Mutating a nanobody against a Planctomycetota ATPase domain protein

The target was a histidine kinase/HSP90-like ATPase domain-containing protein from Planctomycetota.

Target sequence: MSHHWIDPKACQSLAILVETVSCALLTQHSSPICVEVDVEPELPVPGDGEKIADLVRNMVGQAIEHMGSKGGELMITAVDSATGVELEIADSGPALEERHTTIPFAAAALGAKVRWQNCPQGGVAATVAFRPQAGASRMAA

Starting nanobody, numbered sequentially along the chain: QVQLVESGGGLVQAGGSLRLSCAASGFTFDDALMAWYRQAPGKEREWVAAIYVEDGGTKYADSVKGRFTISRDNAKNTVYLQMNSLKPEDTAVYYCYVQAEDFYWGQGTQVTVSA

Backbone model:
């Protein structure tokens, strides 16, 4: 098989892509981090998979770094709406005022919007809004 | 309130150079990611280059790496795209883009590279 045929599940499912990237980062991390991924298995990767993997790697990497050696909790969710897919990466680390966040270059490459917000119960949520995919007929309620 | 005004486009022969400018106003410049995109006739808009305004870090699309340079002048709130060794396939409308608290596009400037 050519390099083009790698892993159709990783190329097709946002849930699998997020799980794979996050797991790879966590195997290199020594702090205790509990990860939960709550993304519909059928939700397609909303654009170029390599660029989205780079984006997720950067965003999850930032969250892991901010939680530090103490570790914590990481919660990843996504919704498919009329305006496109939104991915949320929430960590239990310090408030935004105590961290430096960086918009990844992959966000520019994808035309994706990235925002950070303090969570009401502590920690920070990063939200990535992907551009609507051409010809997509799926609508969020 | 936010305005992005591109300039510097035009007609140039292959192998030539152009410098695009994007003058920006109406946002806090120090946390912004600014970028250039381009759209050729009949094609989707594609990313070309990006720069972090605060620290000057840059990244380029593979198709322009080594030929194009993105830079900024924070005193003038301006981002530049120096385009060298231009090829006919670089012909497109070039758009300035900023991502800060919100996202904005310029109206675009035409670059045409003749053989």
């Amino acid at each position: 098989m050519s390099h083009h045929w790698i892993d159709p599940k990783a190329c097709q499912s946002l849930a699998i892509l997020v799980e794979t990237v996050s797991c790879a980062l966590l195997t290199q991390h020594s702090s205790p981090i509990c990860v939960e991924v709550d993304v519909e298995p059928e939700l397609p990767v909303p654009g170029d998979g390599e660029k989205i993997a780079d984006l997720v790697r950067n965003m999850v990497g930032q969250a892991i770094e901010h939680m530090g050696s103490k570790g914590g909790e990481l919660m990843i969710t996504a919704v498919d709406s009329a305006t496109g897919v939104e991915l949320e990466i929430a960590d239990s680390g310090p408030a935004l005022e105590e961290r430096h966040t960086t918009i990844p270059f992959a966000a520019a490459a994808l035309g994706a919007k990235v925002r950070w917000q303090n969570c009401p119960q502590g920690g920070v949520a990063a939200t990535v809004a992907f551009r609507p995919q051409a010809g997509a007929s799926r609508m969020a309620a | 309130q936010v305005q992005l005004v591109e300039s510097g486009g035009g007609l140039v022969q292959a192998g030539g150079s152009l410098r695009l400018s994007c003058a920006a106003s109406g946002f806090t410049f120090d946390d912004a990611l600014m970028a250039w995109y381009r759209q050729a006739p009949g094609k989707e808009r594609e990313w070309v280059a990006a720069i972090y305004v605060e620290d000057g870090g840059t990244k380029y699309a593979d198709s322009v790496k080594g030929r194009f340079t993105i830079s900024r002048d924070n005193a003038k709130n301006t981002v530049y795209l120096q385009m060298n060794s231009l090829k006919p396939e670089d012909t497109a409308v070039y758009y300035c883009y900023v991502q800060a608290e919100d996202f904005y596009w310029g109206q675009g400037t035409q670059v045409t590279v003749s053989a």

None of these binders was made or tested, so all structures and binding effects are computed predictions.

The first design changed the binder's K to W at position 59, D to P at 102 and F to L at 103. K59, in CDR2, had rested against target F105, while in CDR3, D102 formed a salt bridge with target R115 and F103 lay against target K113. For this combination, predicted binding was much lower. No reliable bound arrangement emerged. Losing the salt bridge and stiffening the loop with proline may both have hurt, and the starting sequence stayed.

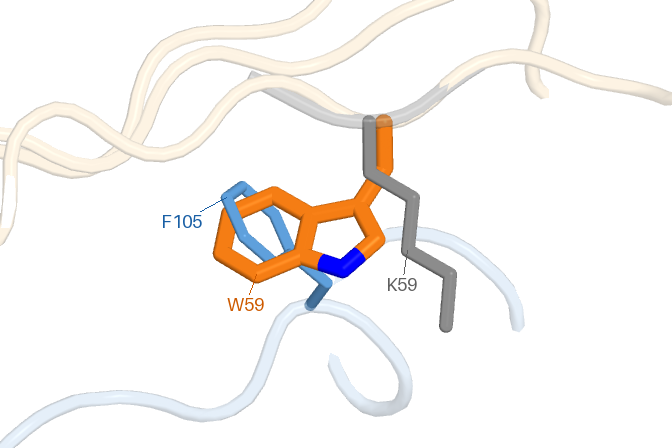
K to W at binder position 59 near target F105, with the old side chain in gray, the new one in orange and target residues in blue. These views use one predicted model apiece and draw its polar contacts as dashes; the discussion ignores those that don't recur across predictions.

Next came L to F at position 33, A to L at 35 and Y to F at 52. L33, in CDR1, had contacted target I103 and F105, and nearby A35 grazed target A108. Y52, in CDR2, covered target T102, I103 and F105 and hydrogen bonded to the backbone of the latter two. The predicted effect on affinity was strongly detrimental. The binder could not be placed with confidence, and the mutations were dropped. Added bulk may have crowded the interface, and phenylalanine lacks tyrosine's hydrogen-bonding hydroxyl.

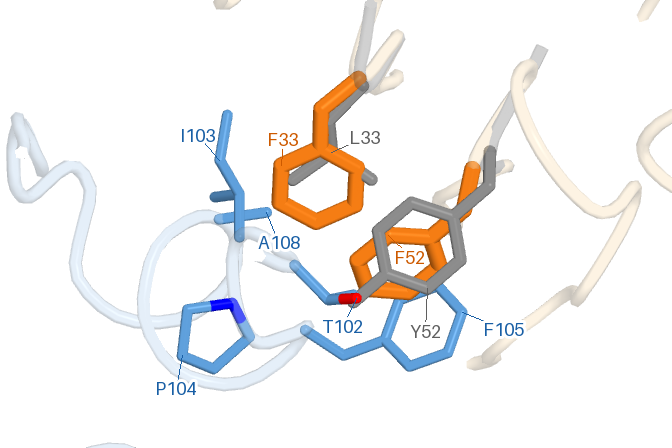
Y to F at binder position 52 and L to F at 33, with target T102, I103, F105 and A108.

Another design combined G to M at position 57, Q to M at 99 and F to W at 103. G57, in CDR2, had only brushed target F105. In CDR3, Q99 sat against target I103 and F103 against target K113. These mutations came out as favorable for predicted binding, giving the best design so far. M57 now packed against target F105, W103 kept the K113 contact, and M99 reached target A107, K113 and V114 as well as I103. Flexible, nonpolar methionine plausibly suited that largely hydrophobic patch better than glutamine, though the credit could not be divided.

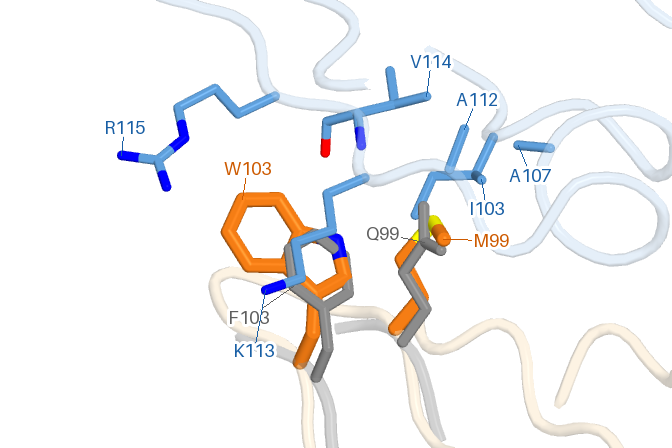
Q to M at binder position 99 and F to W at 103, with target I103, A107, K113 and V114.

On that background came L to A at position 33, T to Y at 58 and W to I at 103. L33 had lain against target I103 and F105, T58 in CDR2 skimmed F105, and W103 leaned on target K113. Introduced into this binder, the mutations were a major setback for predicted binding and were discarded. No dependable complex was obtained. Shrinking the side chains at 33 and 103 probably removed useful packing.

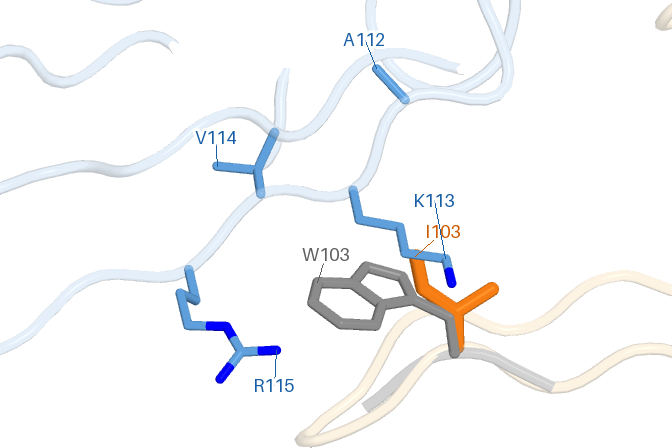
W to I at binder position 103, with target A112, K113, V114 and R115.

The next mutations were A to G at position 35, T to I at 58 and Y to F at 97. All sat at the margins of contact: A35 near target A108, T58 near target F105, and Y97, in CDR3, near target G111 and A112. Predicted binding was enhanced, and this became the best design so far. G35 made no consistent contact and I58 remained marginal, but F97 settled against target A108. Binder M99 and W103 also gained A108, and W103 exchanged its K113 contact for a hydrogen bond to the target's A112 backbone. Binder Y52 lost its bond to the F105 backbone. Removing a methyl and a hydroxyl may have let the nonpolar side chains close around A108.

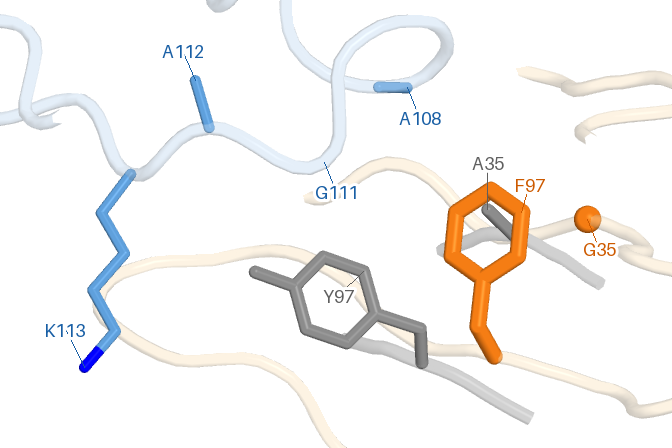
Y to F at binder position 97 and A to G at 35, with target A108, G111, A112 and K113.

From there, a design took L to S at position 33, K to Y at 59 and E to D at 101. L33 and K59 had both touched target F105, L33 also met target I103, and E101 in CDR3 just reached target K113. The outcome was a large predicted loss of binding, so none was kept. The complex was too uncertain to read contacts from, but small, polar serine was probably a poor substitute for leucine against hydrophobic residues.

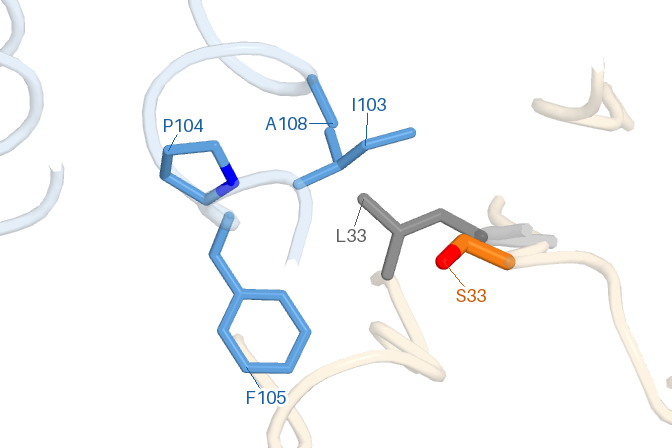
L to S at binder position 33, with target I103, P104, F105 and A108.

Then came E to D at position 54, F to P at 97 and D to P at 102. E54, in CDR2, had lightly touched target H100, F97 rested on target A108, and D102 by now paired with target K113. For this set, computed binding was far lower, and it was set aside. No convincing binding mode appeared. The prolines removed an aromatic contact and a salt bridge, and may also have distorted CDR3.

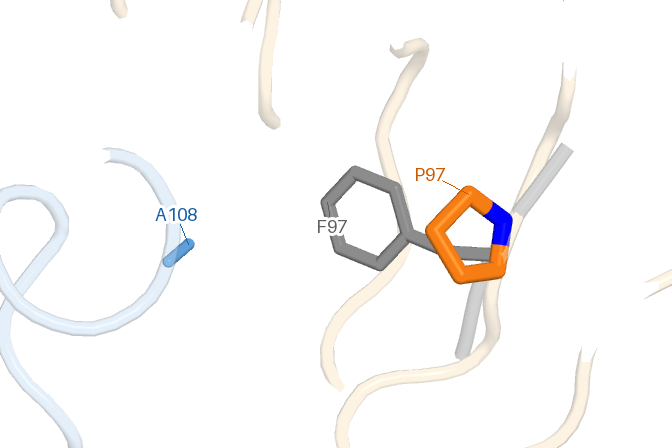
F to P at binder position 97, beside target A108.

The following design had K to N at position 59, M to I at 99 and W to L at 103. K59 had contacted target F105, and M99 spanned target I103, A107 and A108. W103 covered target A108 and G111 while bonding to the A112 backbone. The expected effect on affinity was severely detrimental, and the mutations were not retained. The binder's placement was unresolved. Leucine has no counterpart to tryptophan's ring NH, and branched isoleucine may have lacked methionine's reach.

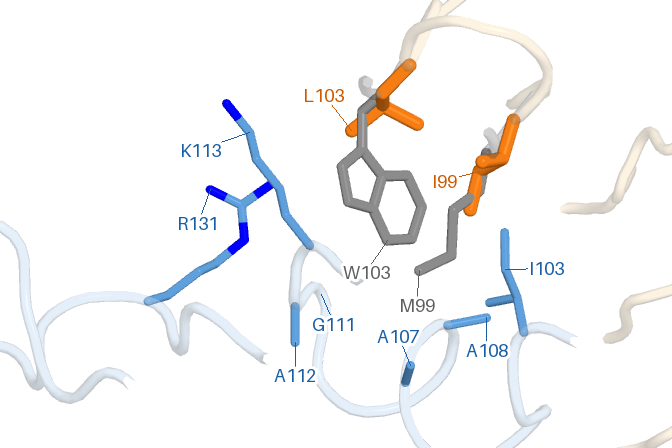
W to L at binder position 103 and M to I at 99, with target I103, A107, A108, G111 and A112.

Next were L to V at position 33, F to W at 97 and M to F at 99. L33 had met target I103 and F105, F97 met A108, and M99 met I103, A107 and A108. The prediction for binding was strongly unfavorable, with no trustworthy complex, and the best design so far stood. Every replacement was hydrophobic, which suggested that size and shape mattered too.

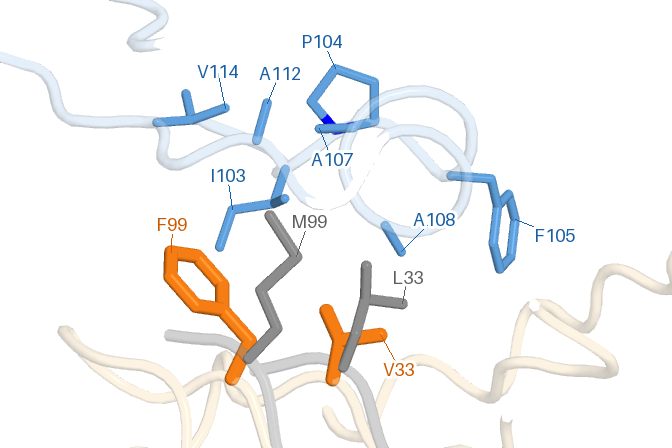
M to F at binder position 99 and L to V at 33, with target I103, F105, A107 and A108.

Another design brought K to Y at position 59, A to I at 100 and W to K at 103. K59 had lain on target F105, and A100 in CDR3 brushed target I103 and V114. W103 sat over target A108 and G111, bonded to the A112 backbone. Together, the mutations were a serious setback for modelled binding and were dropped. The binder docked differently: Y59 contacted target A107, A108, G111 and A112, with backbone hydrogen bonds to the latter two, while K103 moved to target F105 and I100 had no stable partner. Losing the tryptophan may have undone the original arrangement, and the new contacts evidently did not compensate.

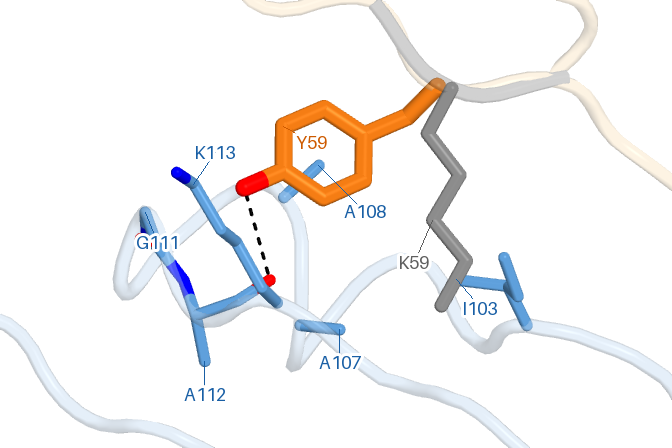
K to Y at binder position 59, with target A107, A108, G111 and A112.

A double mutant followed, with L to M at position 33 and M to W at 57. Both old residues had touched target F105, and L33 also touched I103. Predicted binding was greatly diminished, and neither mutation was kept. With no reliable complex, contacts could not explain it. Tryptophan may have been too bulky, or methionine a poor match for leucine's shape.

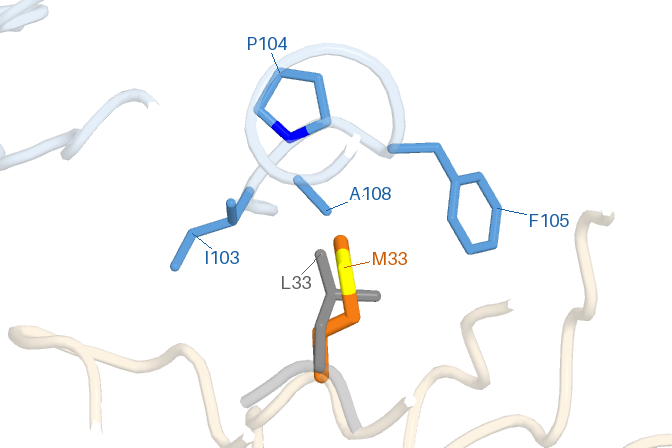
L to M at binder position 33, with target I103, P104, F105 and A108.

The next design used Y to F at position 52, I to L at 58 and D to V at 102. Y52 had covered target T102, I103 and F105 and bonded to the I103 backbone. I58 grazed target F105, and D102 formed the salt bridge to target K113. The outcome was a steep loss of predicted binding, and the design was discarded. No credible placement was found, perhaps because a hydrogen-bonding group and a charge pair disappeared together.

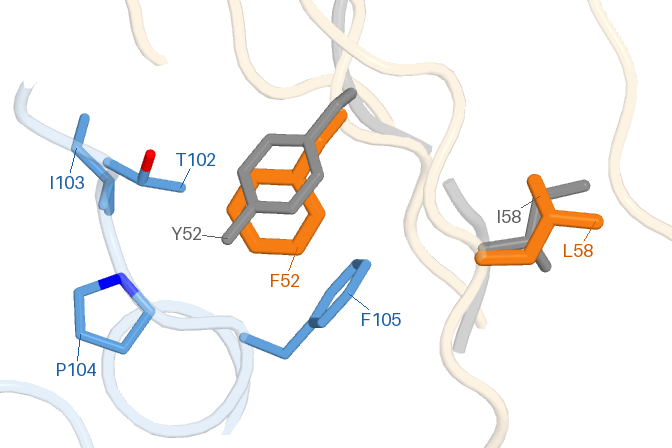
Y to F at binder position 52 and I to L at 58, with target T102, I103, P104 and F105.

Then came Y to Q at position 52 and M to S at 57. Y52 had supplied that same packing and backbone bond along target T102, I103 and F105, and M57 lay against F105. For this pair, predicted binding was higher, making it the best design so far. Q52 gave up the ring's packing but kept the hydrogen bond to the target's I103 backbone, and S57 still contacted F105. This suggested that a polar group mattered more than a ring at 52, and that 57 needed little bulk. The contacts alone did not explain the gain.

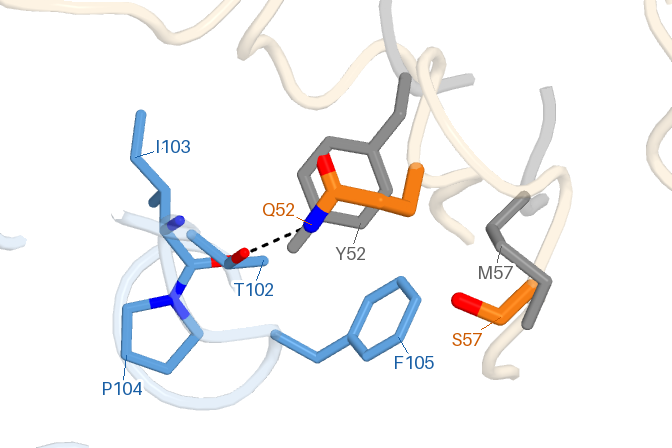
Y to Q at binder position 52 and M to S at 57, with target T102, I103, P104 and F105.

That design then received L to R at position 33 and I to L at 51. L33 had still been against target I103 and F105, while I51 in CDR2 scarcely reached F105. The computed effect on affinity was heavily detrimental, and both were dropped. The complex could not be modelled confidently. Placing a long, charged arginine against hydrophobic residues was the likelier problem.

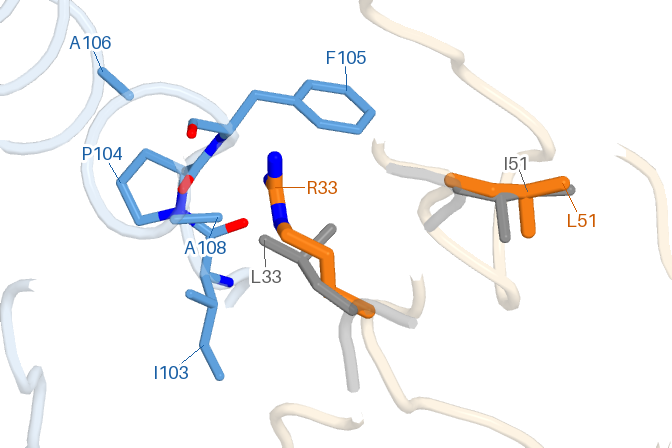
L to R at binder position 33 and I to L at 51, with target I103, F105 and A108.

Another design carried Q to L at position 52, M to L at 99 and W to S at 103. Q52 had bonded to the target's I103 backbone, and M99 contacted target I103, A107 and A108. W103 covered target A108, G111 and A112 and bonded to the A112 backbone. The set came out as very unfavorable for predicted binding and was not kept. The binder shifted: L52 touched target T102 without the hydrogen bond, S103 only skimmed target K113, and framework Y37 lost its bond to the target's A109 backbone. L99 kept methionine's partners, so the changes at 52 and 103 seemed the more likely causes.

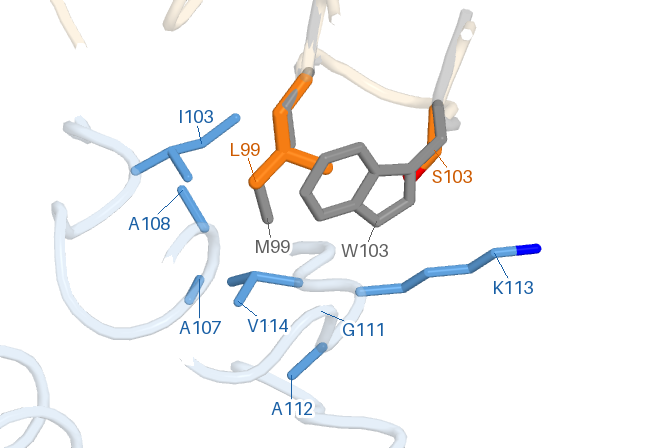
M to L at binder position 99 and W to S at 103, with target I103, A107, A108, A112 and K113.

The best design overall was the one that introduced Q52 and S57, and its predicted binding was far better than the start's, with a confidently modelled interface. It also carried G35, I58, F97, M99 and W103.

Final sequence: QVQLVESGGGLVQAGGSLRLSCAASGFTFDDALMGWYRQAPGKEREWVAAIQVEDGSIKYADSVKGRFTISRDNAKNTVYLQMNSLKPEDTAVYYCFVMAEDWYWGQGTQVTVSA

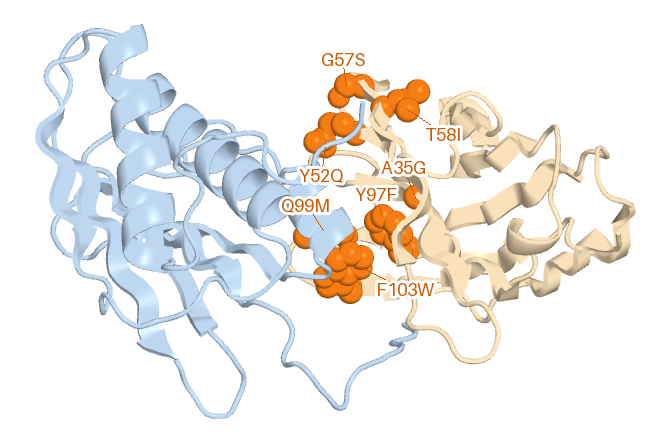
The whole final complex, with the target in pale blue, the binder in pale orange and side chains that differ from the start as orange spheres.

The predictions favored a closely fitted, mostly nonpolar surface over target I103, F105 and A107 to A109. Binder L33 met I103 and F105, with A50, S57 and K59 also against F105. Binder F97, flexible M99, W103 and framework W47 gathered around target A108.

They also favored hydrogen bonds to the target's backbone, from binder Q52 to I103, W103 to A112, and Y37 to A108, A109 and G111. At the edges, acidic binder D102 paired with target K113, E54 bonded to target H100, and framework W105 packed against and bonded to target M139. Binder R45 touched target R138 despite their like charges.

Mutations always came in groups, so no position was tested alone. With that caveat, the predictions favored keeping leucine at binder position 33, tryptophan at 103, a hydrogen-bonding side chain at 52 and an acid at 102. They argued against replacing K59, putting proline in CDR3, or fitting larger rings at 57, 97 and 99.